# A nanobody interface on an anti-sigma factor antagonist

The target is an anti-sigma factor antagonist from Bacillota, possibly a single domain of the full protein. Its site is mostly helical. One stretch includes Val59, Gly60, Leu63, Tyr66, Arg67 and Cys70, and another includes Ser92, Gly93, Ile94, Lys96 and Ile97, so the surface mixes nonpolar side chains with positive charges.

Target sequence: MPLTVKKQGEKLVASIRGDIDHHSALALRNAIDEAISRFRSKTLVLDFSEVTFMDSSGVGLVLGRYRNICAYGGELELRGLSLRHMKIMKLSGIEKIAKIKGGEENVKAAK

The binder is a nanobody (VHH), which starts as: QVQLVESGGGLVQPGRSLRLSCAASGYKGSFPEMAWYRQAPGKQRELVASIFSESYTEYADSVKGRFTISRDNGKNTVYLQMNSLKPEDTAVYYCNVLPPNYWGQGTQVTVSS

Here is the predicted structure of the unmutated complex.
Amino acid sequence: MPLTVKKQGEKLVASIRGDIDHHSALALRNAIDEAISRFRSKTLVLDFSEVTFMDSSGVGLVLGRYRNICAYGGELELRGLSLRHMKIMKLSGIEKIAKIKGGEENVKAAK
Amino acid sequence: QVQLVESGGGLVQPGRSLRLSCAASGYKGSFPEMAWYRQAPGKQRELVASIFSESYTEYADSVKGRFTISRDNGKNTVYLQMNSLKPEDTAVYYCNVLPPNYWGQGTQVTVSS
Repeated sequence: MPLTVKKQGEKLVASIRGDIDHHSALALRNAIDEAISRFRSKTLVLDFSEVTFMDSSGVGLVLGRYRNICAYGGELELRGLSLRHMKIMKLSGIEKIAKIKGGEENVKAAK
Repeated sequence: QVQLVESGGGLVQPGRSLRLSCAASGYKGSFPEMAWYRQAPGKQRELVASIFSESYTEYADSVKGRFTISRDNGKNTVYLQMNSLKPEDTAVYYCNVLPPNYWGQGTQVTVSS
């Protein structure tokens, strides 16, 4: 299963595994949006710790989820980005709309 | 108060072009995302194009290759160049910025012979 979604207090944690590309991004967005609709948590966490490949589809995935949760004032948090994936997100300017966590700690871990 | 003012809509024949503009006033700073949405009669509002920061753009599949979004951060203005217009492009086009989340009043685009 390429996605695990768990509610943890006021956070909805979506843990993504494998590749984020044009095909997988569509399925991922639909599944995450369904969970957002069900739980309407104050914070959506996208966890990239088990993502192996990501292209610019990852930026679109993040932006689309942000647009969705803004409907009820939600906040967006990204976790577990590798150094390579962090650069993609930073070059796109994602930190202007999402809190990025664990970047420094991920340098020490093999991600 | 932040106001978004759209302009450039109108009635045109199929195959023609229009350029929409949306200027934001009353806001200090720039918006991370500026976007165009549209809503045709009896349909839900859909994203047409967005530009995030300076370089990341997205387009609905139905407009790729025909529409181009751009922005001028000095004027807090977003543009939509619409080429090769088709009857199915007929809709009210809305400007949106995010964050914060503000919407314009909309401008009508009608493509008809």

Residues are numbered sequentially along each chain, without an antibody numbering scheme. All structures and binding outcomes here come from computation, and none has been measured. Each design is made from, and compared with, the baseline, meaning the best design up to that point.

## CDR1 and the target's basic residues

Design 1 makes the change p.Pro32Gly in CDR1 and scores far below the baseline, which is the starting nanobody. Pro32 rests against the target's Lys96 and Ile97, whereas the glycine variant cannot be placed on the target with confidence. Glycine removes the nonpolar ring and frees the backbone, so both packing and loop shape may suffer. Proline stays.

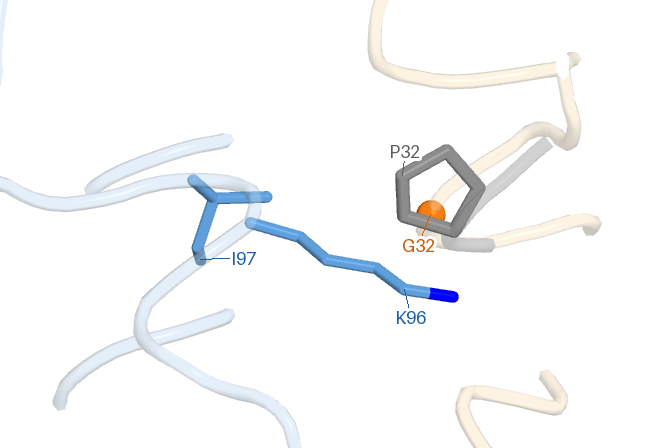
The change p.Pro32Gly beside target Lys96 and Ile97, with the old side chain in gray, the new one in orange and target residues in blue. The close-ups each come from a single predicted structure, whose polar contacts are dashed; the discussion ignores those that don't recur across predictions.

Design 2 carries p.Glu33Asp, also in CDR1, and predicted affinity decreases sharply. Glu33 forms a salt bridge with the target's Arg67, but with aspartate no reliable binding arrangement emerges. The charge is the same and the side chain is one carbon shorter, which suggests that reach matters here. The change is dropped.

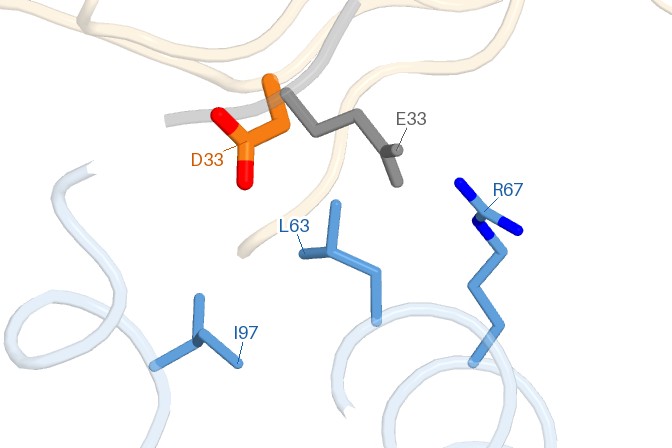
The change p.Glu33Asp, laid onto the earlier design's pose, with target Leu63, Arg67 and Ile97.

Design 3 combines p.Glu33Asp with p.Phe52Leu in CDR2 and comes out far behind in the prediction. In the baseline, Phe52 lies against the target's Leu63, Ser92, Gly93, Ile94 and Ile97. The variant's placement is again uncertain, and it is set aside. Since Asp33 alone already does this much damage, the result says little about leucine.

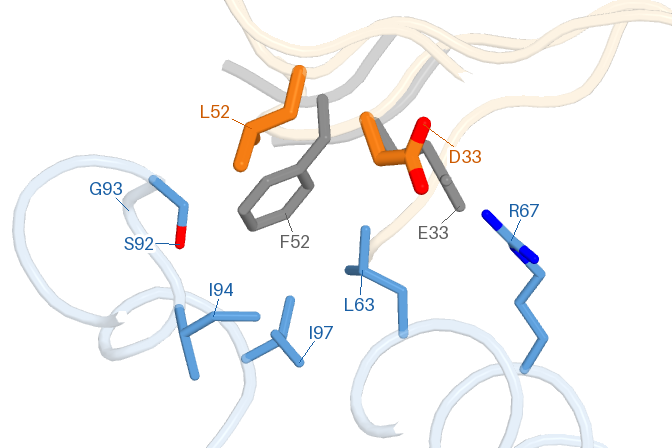
The changes p.Glu33Asp and p.Phe52Leu, laid onto the earlier design's pose, with target Leu63, Arg67, Ser92, Gly93, Ile94 and Ile97.

## CDR2 across the helical face

In design 4, p.Tyr56Phe is predicted to be harmful. The binder's Tyr56 covers the target's Val59, Gly60 and Leu63, and its hydroxyl makes a hydrogen bond to the Gly60 backbone. Phenylalanine preserves the packing but cannot make that bond, which probably accounts for the loss. Tyrosine is kept.

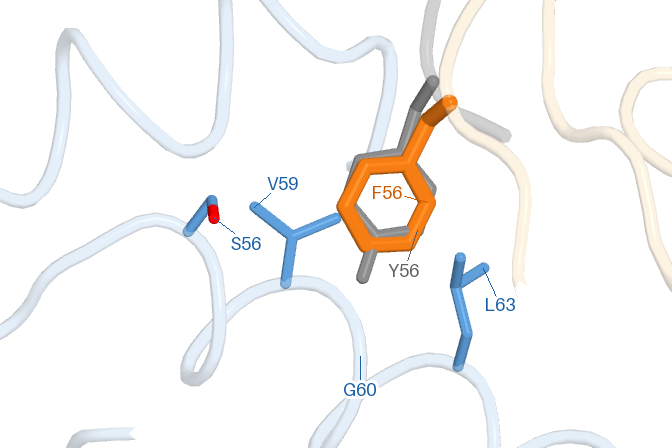
The change p.Tyr56Phe with target Ser56, Val59, Gly60 and Leu63.

Design 5, with p.Ser50Ala, scores below the baseline. The binder's Ser50 makes a hydrogen bond to the target's Arg67, while alanine only grazes that residue. Arginine's charged tip favors oxygen partners, and this change appears to remove one without offering anything in return. Serine remains.

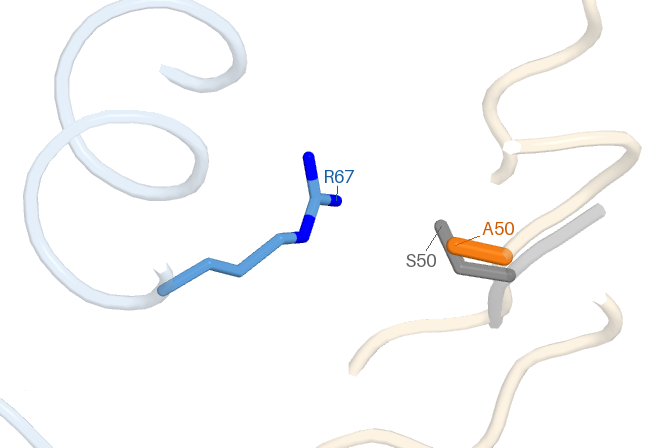
The change p.Ser50Ala next to target Arg67.

Design 6 pairs p.Ser50Thr with p.Glu58Asp, and predicted affinity decreases steeply. Both original residues engage the target's Arg67, Ser50 through its hydrogen bond and Glu58 through a salt bridge. The variant has no dependable pose. Threonine's extra methyl could crowd the site, or aspartate could fall short of the arginine, but the two effects cannot be separated. Neither change is kept.

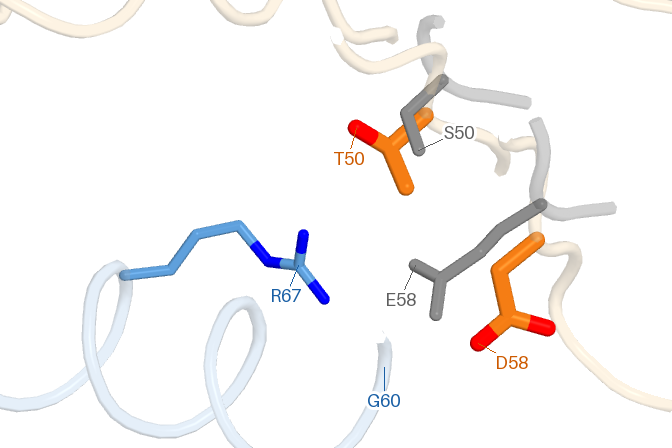
The changes p.Ser50Thr and p.Glu58Asp with target Gly60 and Arg67.

Design 7 makes p.Phe52Leu on its own and comes out ahead in the prediction. Leucine keeps the phenylalanine's contacts with the target's Leu63, Ser92, Gly93 and Ile94, though it gives up Ile97. Elsewhere, the binder's Glu33 now packs against target Leu63, and its Ser55 gains a hydrogen bond to the backbone of target Leu91. A smaller nonpolar side chain may let the neighboring residues settle closer. This design becomes the baseline.

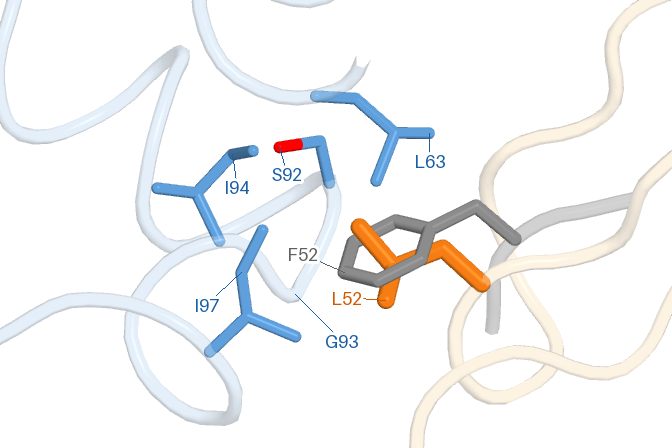
The change p.Phe52Leu among target Leu63, Ser92, Gly93, Ile94 and Ile97.

The change in design 8, p.Leu52Pro, is predicted to be very harmful. Where leucine sits among the target's Leu63, Ser92, Gly93 and Ile94, proline makes no lasting contact, and the nanobody adopts a different pose. Proline probably reaches too little of this patch and may also distort CDR2. Leucine stays.

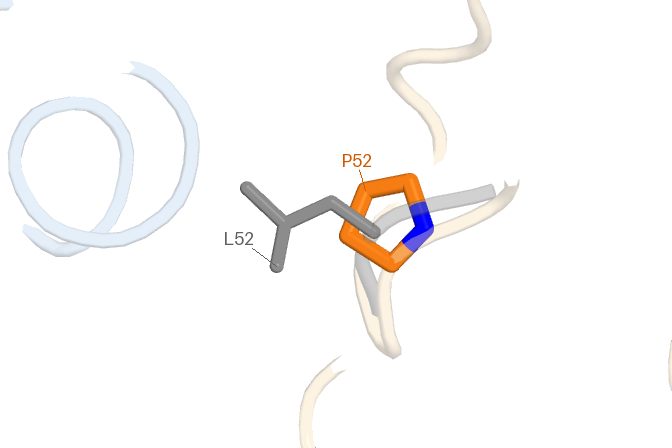
The change p.Leu52Pro, with the old binder laid onto the new pose and no target residue near enough to draw.

## The binder residues around target Leu63

Design 9 joins p.Glu33Lys to p.Tyr56Ile and scores far below the baseline. No trustworthy pose is found. Lysine puts a positive charge where glutamate paired with the target's Arg67, and isoleucine lacks the ring and hydroxyl that tyrosine presented to target Val59, Gly60 and Leu63. Either could be responsible, and both are discarded.

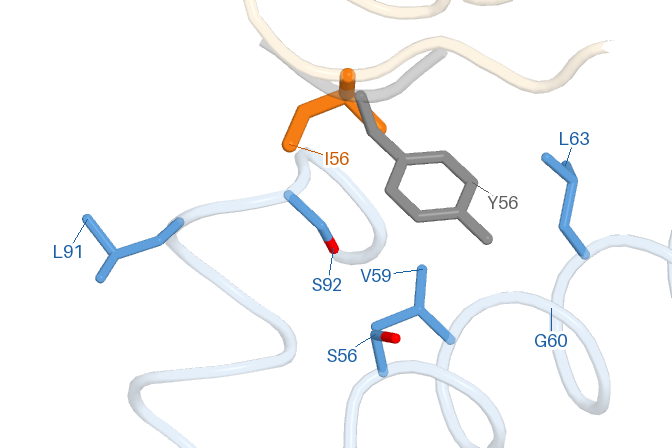
The change p.Tyr56Ile, laid onto the earlier design's pose, with target Ser56, Val59, Gly60, Leu63, Leu91 and Ser92.

With p.Glu33Tyr in design 10, predicted affinity increases. Glutamate touched the target's Leu63 and formed a salt bridge with Arg67. Tyrosine packs against both and makes a hydrogen bond to the arginine, while the binder's Ser50 loses its own bond to that residue. A negative charge is therefore not required at position 33. The likely advantage is a side chain that reaches Arg67 with a polar tip and supplies a broad packing surface along the way. Tyr33 joins Leu52 in the new baseline.

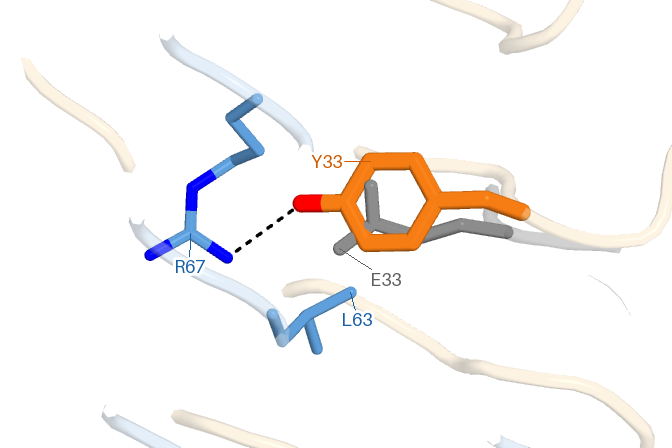
The change p.Glu33Tyr with target Leu63 and Arg67.

Design 11, carrying p.Tyr56Asn, falls far behind in the prediction. In this baseline, Tyr56 packs against the target's Val59, Leu63 and Ser92 and bonds to the Gly60 backbone. Asparagine replaces all this with a hydrogen bond to the Ser92 backbone, and the bond from binder Ser55 to target Leu91 also disappears. A small polar group seems a poor substitute for a ring on this largely nonpolar surface, so Tyr56 remains.

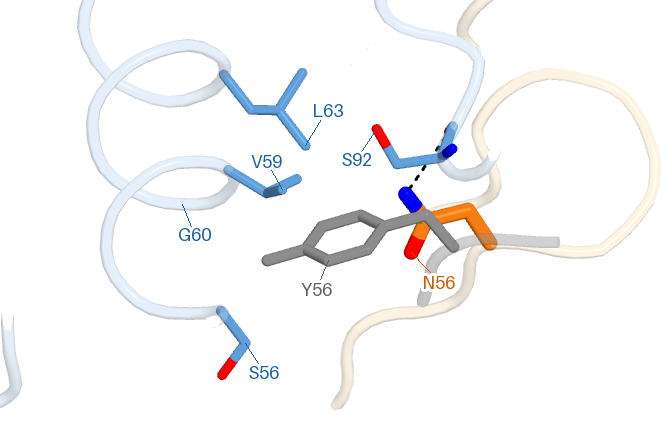
The change p.Tyr56Asn with target Ser56, Val59, Gly60, Leu63 and Ser92.

## The CDR3 and CDR2 edges of the site

Design 12 introduces p.Asn101Arg in CDR3, which is predicted to be harmless, with about the same result as the baseline. Asn101 only brushes the target's Cys70 and Ala71. Arginine reaches the backbone of target Arg67 and forms a hydrogen bond, but an exposed bond may be worth little when water can serve equally well. The change is not carried forward.

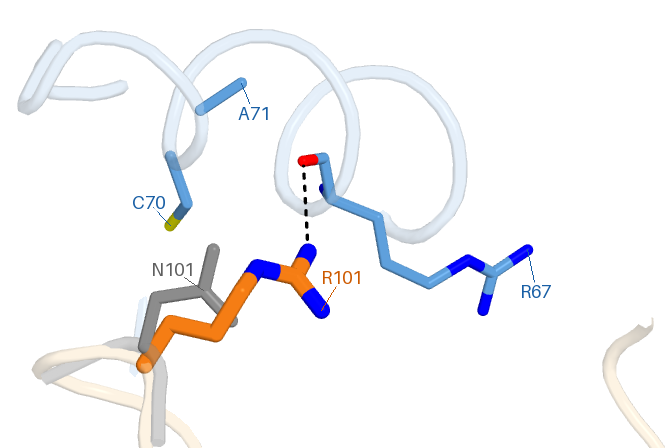
The change p.Asn101Arg with target Arg67, Cys70 and Ala71.

Design 13 has p.Ser53Tyr in CDR2, and predicted affinity decreases greatly. Serine both touches and hydrogen-bonds to the target's Lys96, whereas tyrosine keeps only the packing. The binder's Leu52 gains contact with target Ile97, but Ser55 and Tyr56 lose their bonds to the backbone of target Leu91 and Gly60, respectively. The bulky ring may shift the whole loop. Ser53 is retained.

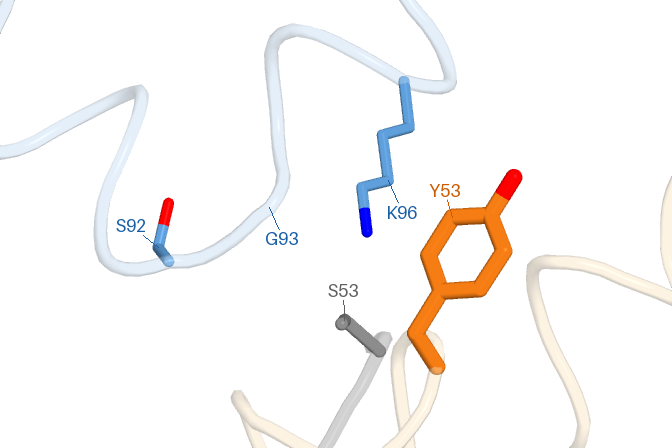
The change p.Ser53Tyr with target Ser92, Gly93 and Lys96.

Design 14 combines p.Ser53Trp and p.Tyr56Asn and scores far below the baseline. Its position on the target is too uncertain for contacts to be assigned. Tryptophan replaces the small partner of target Lys96 with a still larger ring, and asparagine removes the ring that covered target Val59 and Leu63. Asn56 is already very costly alone, so tryptophan's share is unknown. Both changes are dropped.

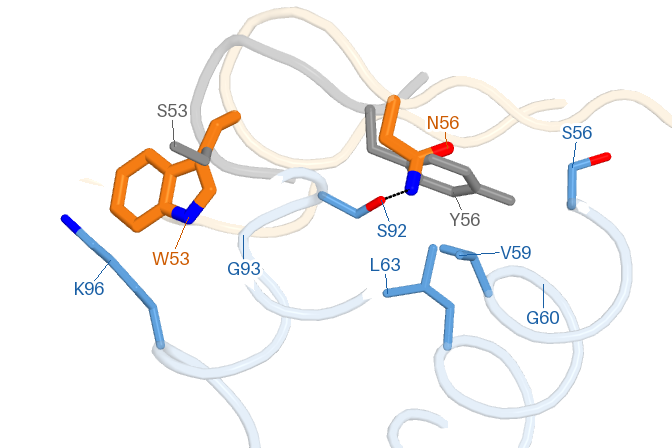
The changes p.Ser53Trp and p.Tyr56Asn with target Ser56, Val59, Gly60, Leu63, Ser92, Gly93 and Lys96.

Back in CDR3, design 15 makes p.Asn101Tyr and comes out behind in the prediction. Tyrosine packs against the target's Cys70, which asparagine hardly touched, yet the added contact does not pay off. A rigid ring may suit this edge less well than a small or flexible polar side chain. The baseline is unchanged.

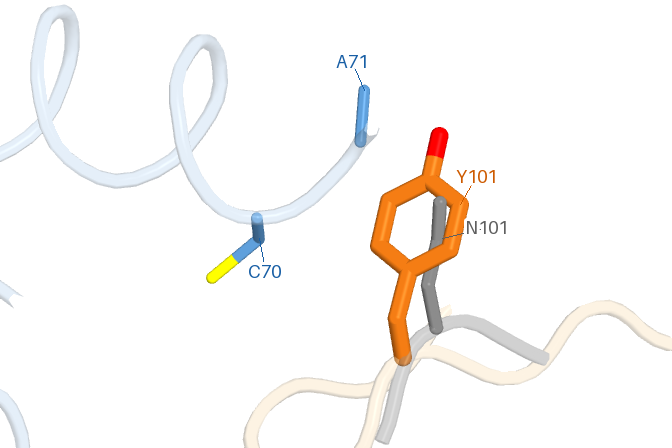
The change p.Asn101Tyr beside target Cys70 and Ala71.

In design 16, p.Asn101Phe is predicted to be strongly harmful and is not adopted. Phenylalanine also turns asparagine's glancing contact into packing against target Cys70, so the contacts do not explain why it fares worse than tyrosine. Taken together, the variants suggest that this position prefers some polarity and takes rings poorly.

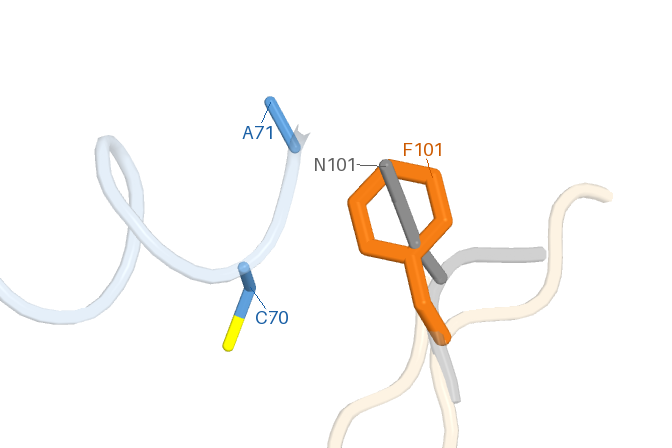
The change p.Asn101Phe beside target Cys70 and Ala71.

## Loop positions outside the contact area

Design 17 brings together p.Ser30Arg in CDR1 and p.Pro100Asn in CDR3, and it scores above the baseline. Neither position contacts the target consistently, before or after. The differences appear elsewhere: the binder's Tyr33 gains packing with target Tyr66, Leu52 with Ile97, and Glu58 with Leu63, while Tyr56 loses its bond to the Gly60 backbone. The changes may act indirectly through loop shape, and neither can be credited alone. Both enter the baseline.

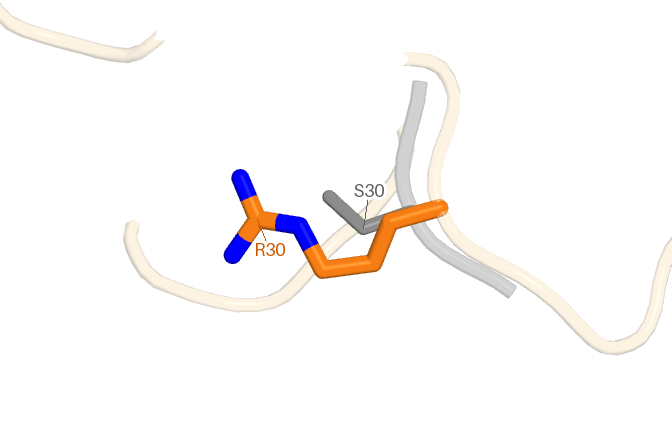
The change p.Ser30Arg, with no target residue close enough to be drawn.

Design 18 makes p.Lys28Thr in CDR1, and predicted affinity is essentially unchanged. Neither lysine nor threonine has a steady contact with the target, which fits the indifference to size and charge. The baseline keeps Lys28.

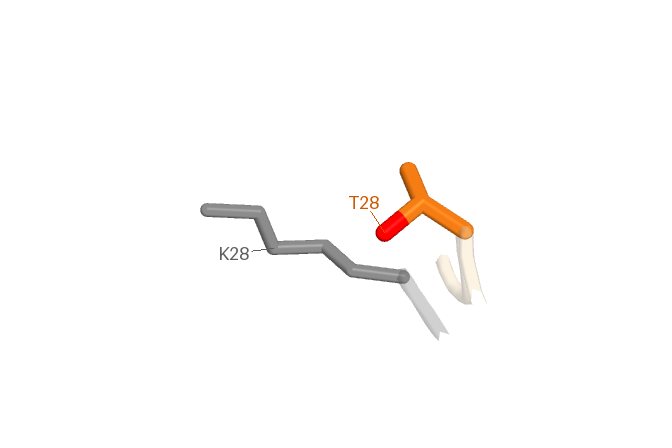
The change p.Lys28Thr, with no target residue within drawing range.

## The assembled interface

The best design overall is design 17, which differs from the start by p.Ser30Arg, p.Glu33Tyr, p.Phe52Leu and p.Pro100Asn. It comes out far ahead of the starting nanobody in the prediction, and its interface is modeled with confidence.

Final sequence: QVQLVESGGGLVQPGRSLRLSCAASGYKGRFPYMAWYRQAPGKQRELVASILSESYTEYADSVKGRFTISRDNGKNTVYLQMNSLKPEDTAVYYCNVLPNNYWGQGTQVTVSS

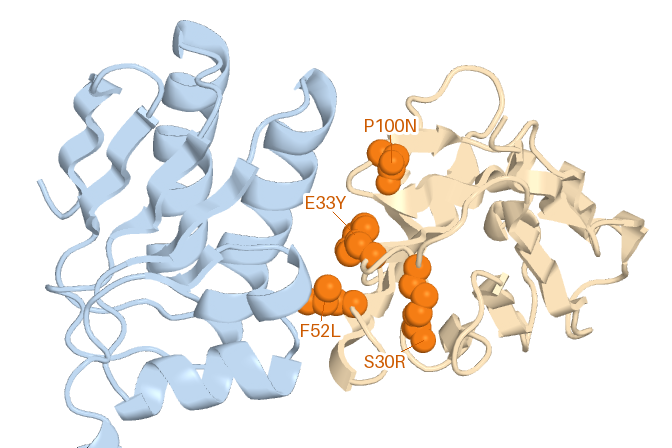
The whole final complex, with the target in pale blue, the binder in pale orange and the side chains that differ from the start as orange spheres.

## What this target wants from a binder

The predictions favor nonpolar cover for the target's Leu63 and its neighbors, together with oxygen-bearing partners for its Arg67. The binder's Tyr33 does both jobs, packing against Leu63, Tyr66 and Arg67 and hydrogen-bonding to the arginine. Glu58 supplies the salt bridge. Framework Leu47 and CDR3 Leu98 also lie against Arg67, with Leu98 extending to Tyr66 and Cys70, although neither leucine is varied in these designs.

At binder position 52, the predictions favor a medium-sized nonpolar side chain, leucine, against the target's Leu63, Gly93, Ile94 and Ile97. Position 56 does best with tyrosine, whose ring covers target Val59, Leu63 and Ser92. Its hydroxyl helps in the starting design, but the bond to Gly60 is absent from the best one. Proline is preferred over glycine at 32, against target Lys96 and Ile97. Serine is preferred over alanine at 50, at least alongside Glu33, and over tyrosine at 53.

The predictions argue against a short acid at 33, proline at 52, loss of the ring at 56, and aromatic bulk at 53 or 101. An extra contact at the edge of the site is no guarantee of a gain, while loop changes away from the target, such as Arg30 with Asn100, can improve predicted binding.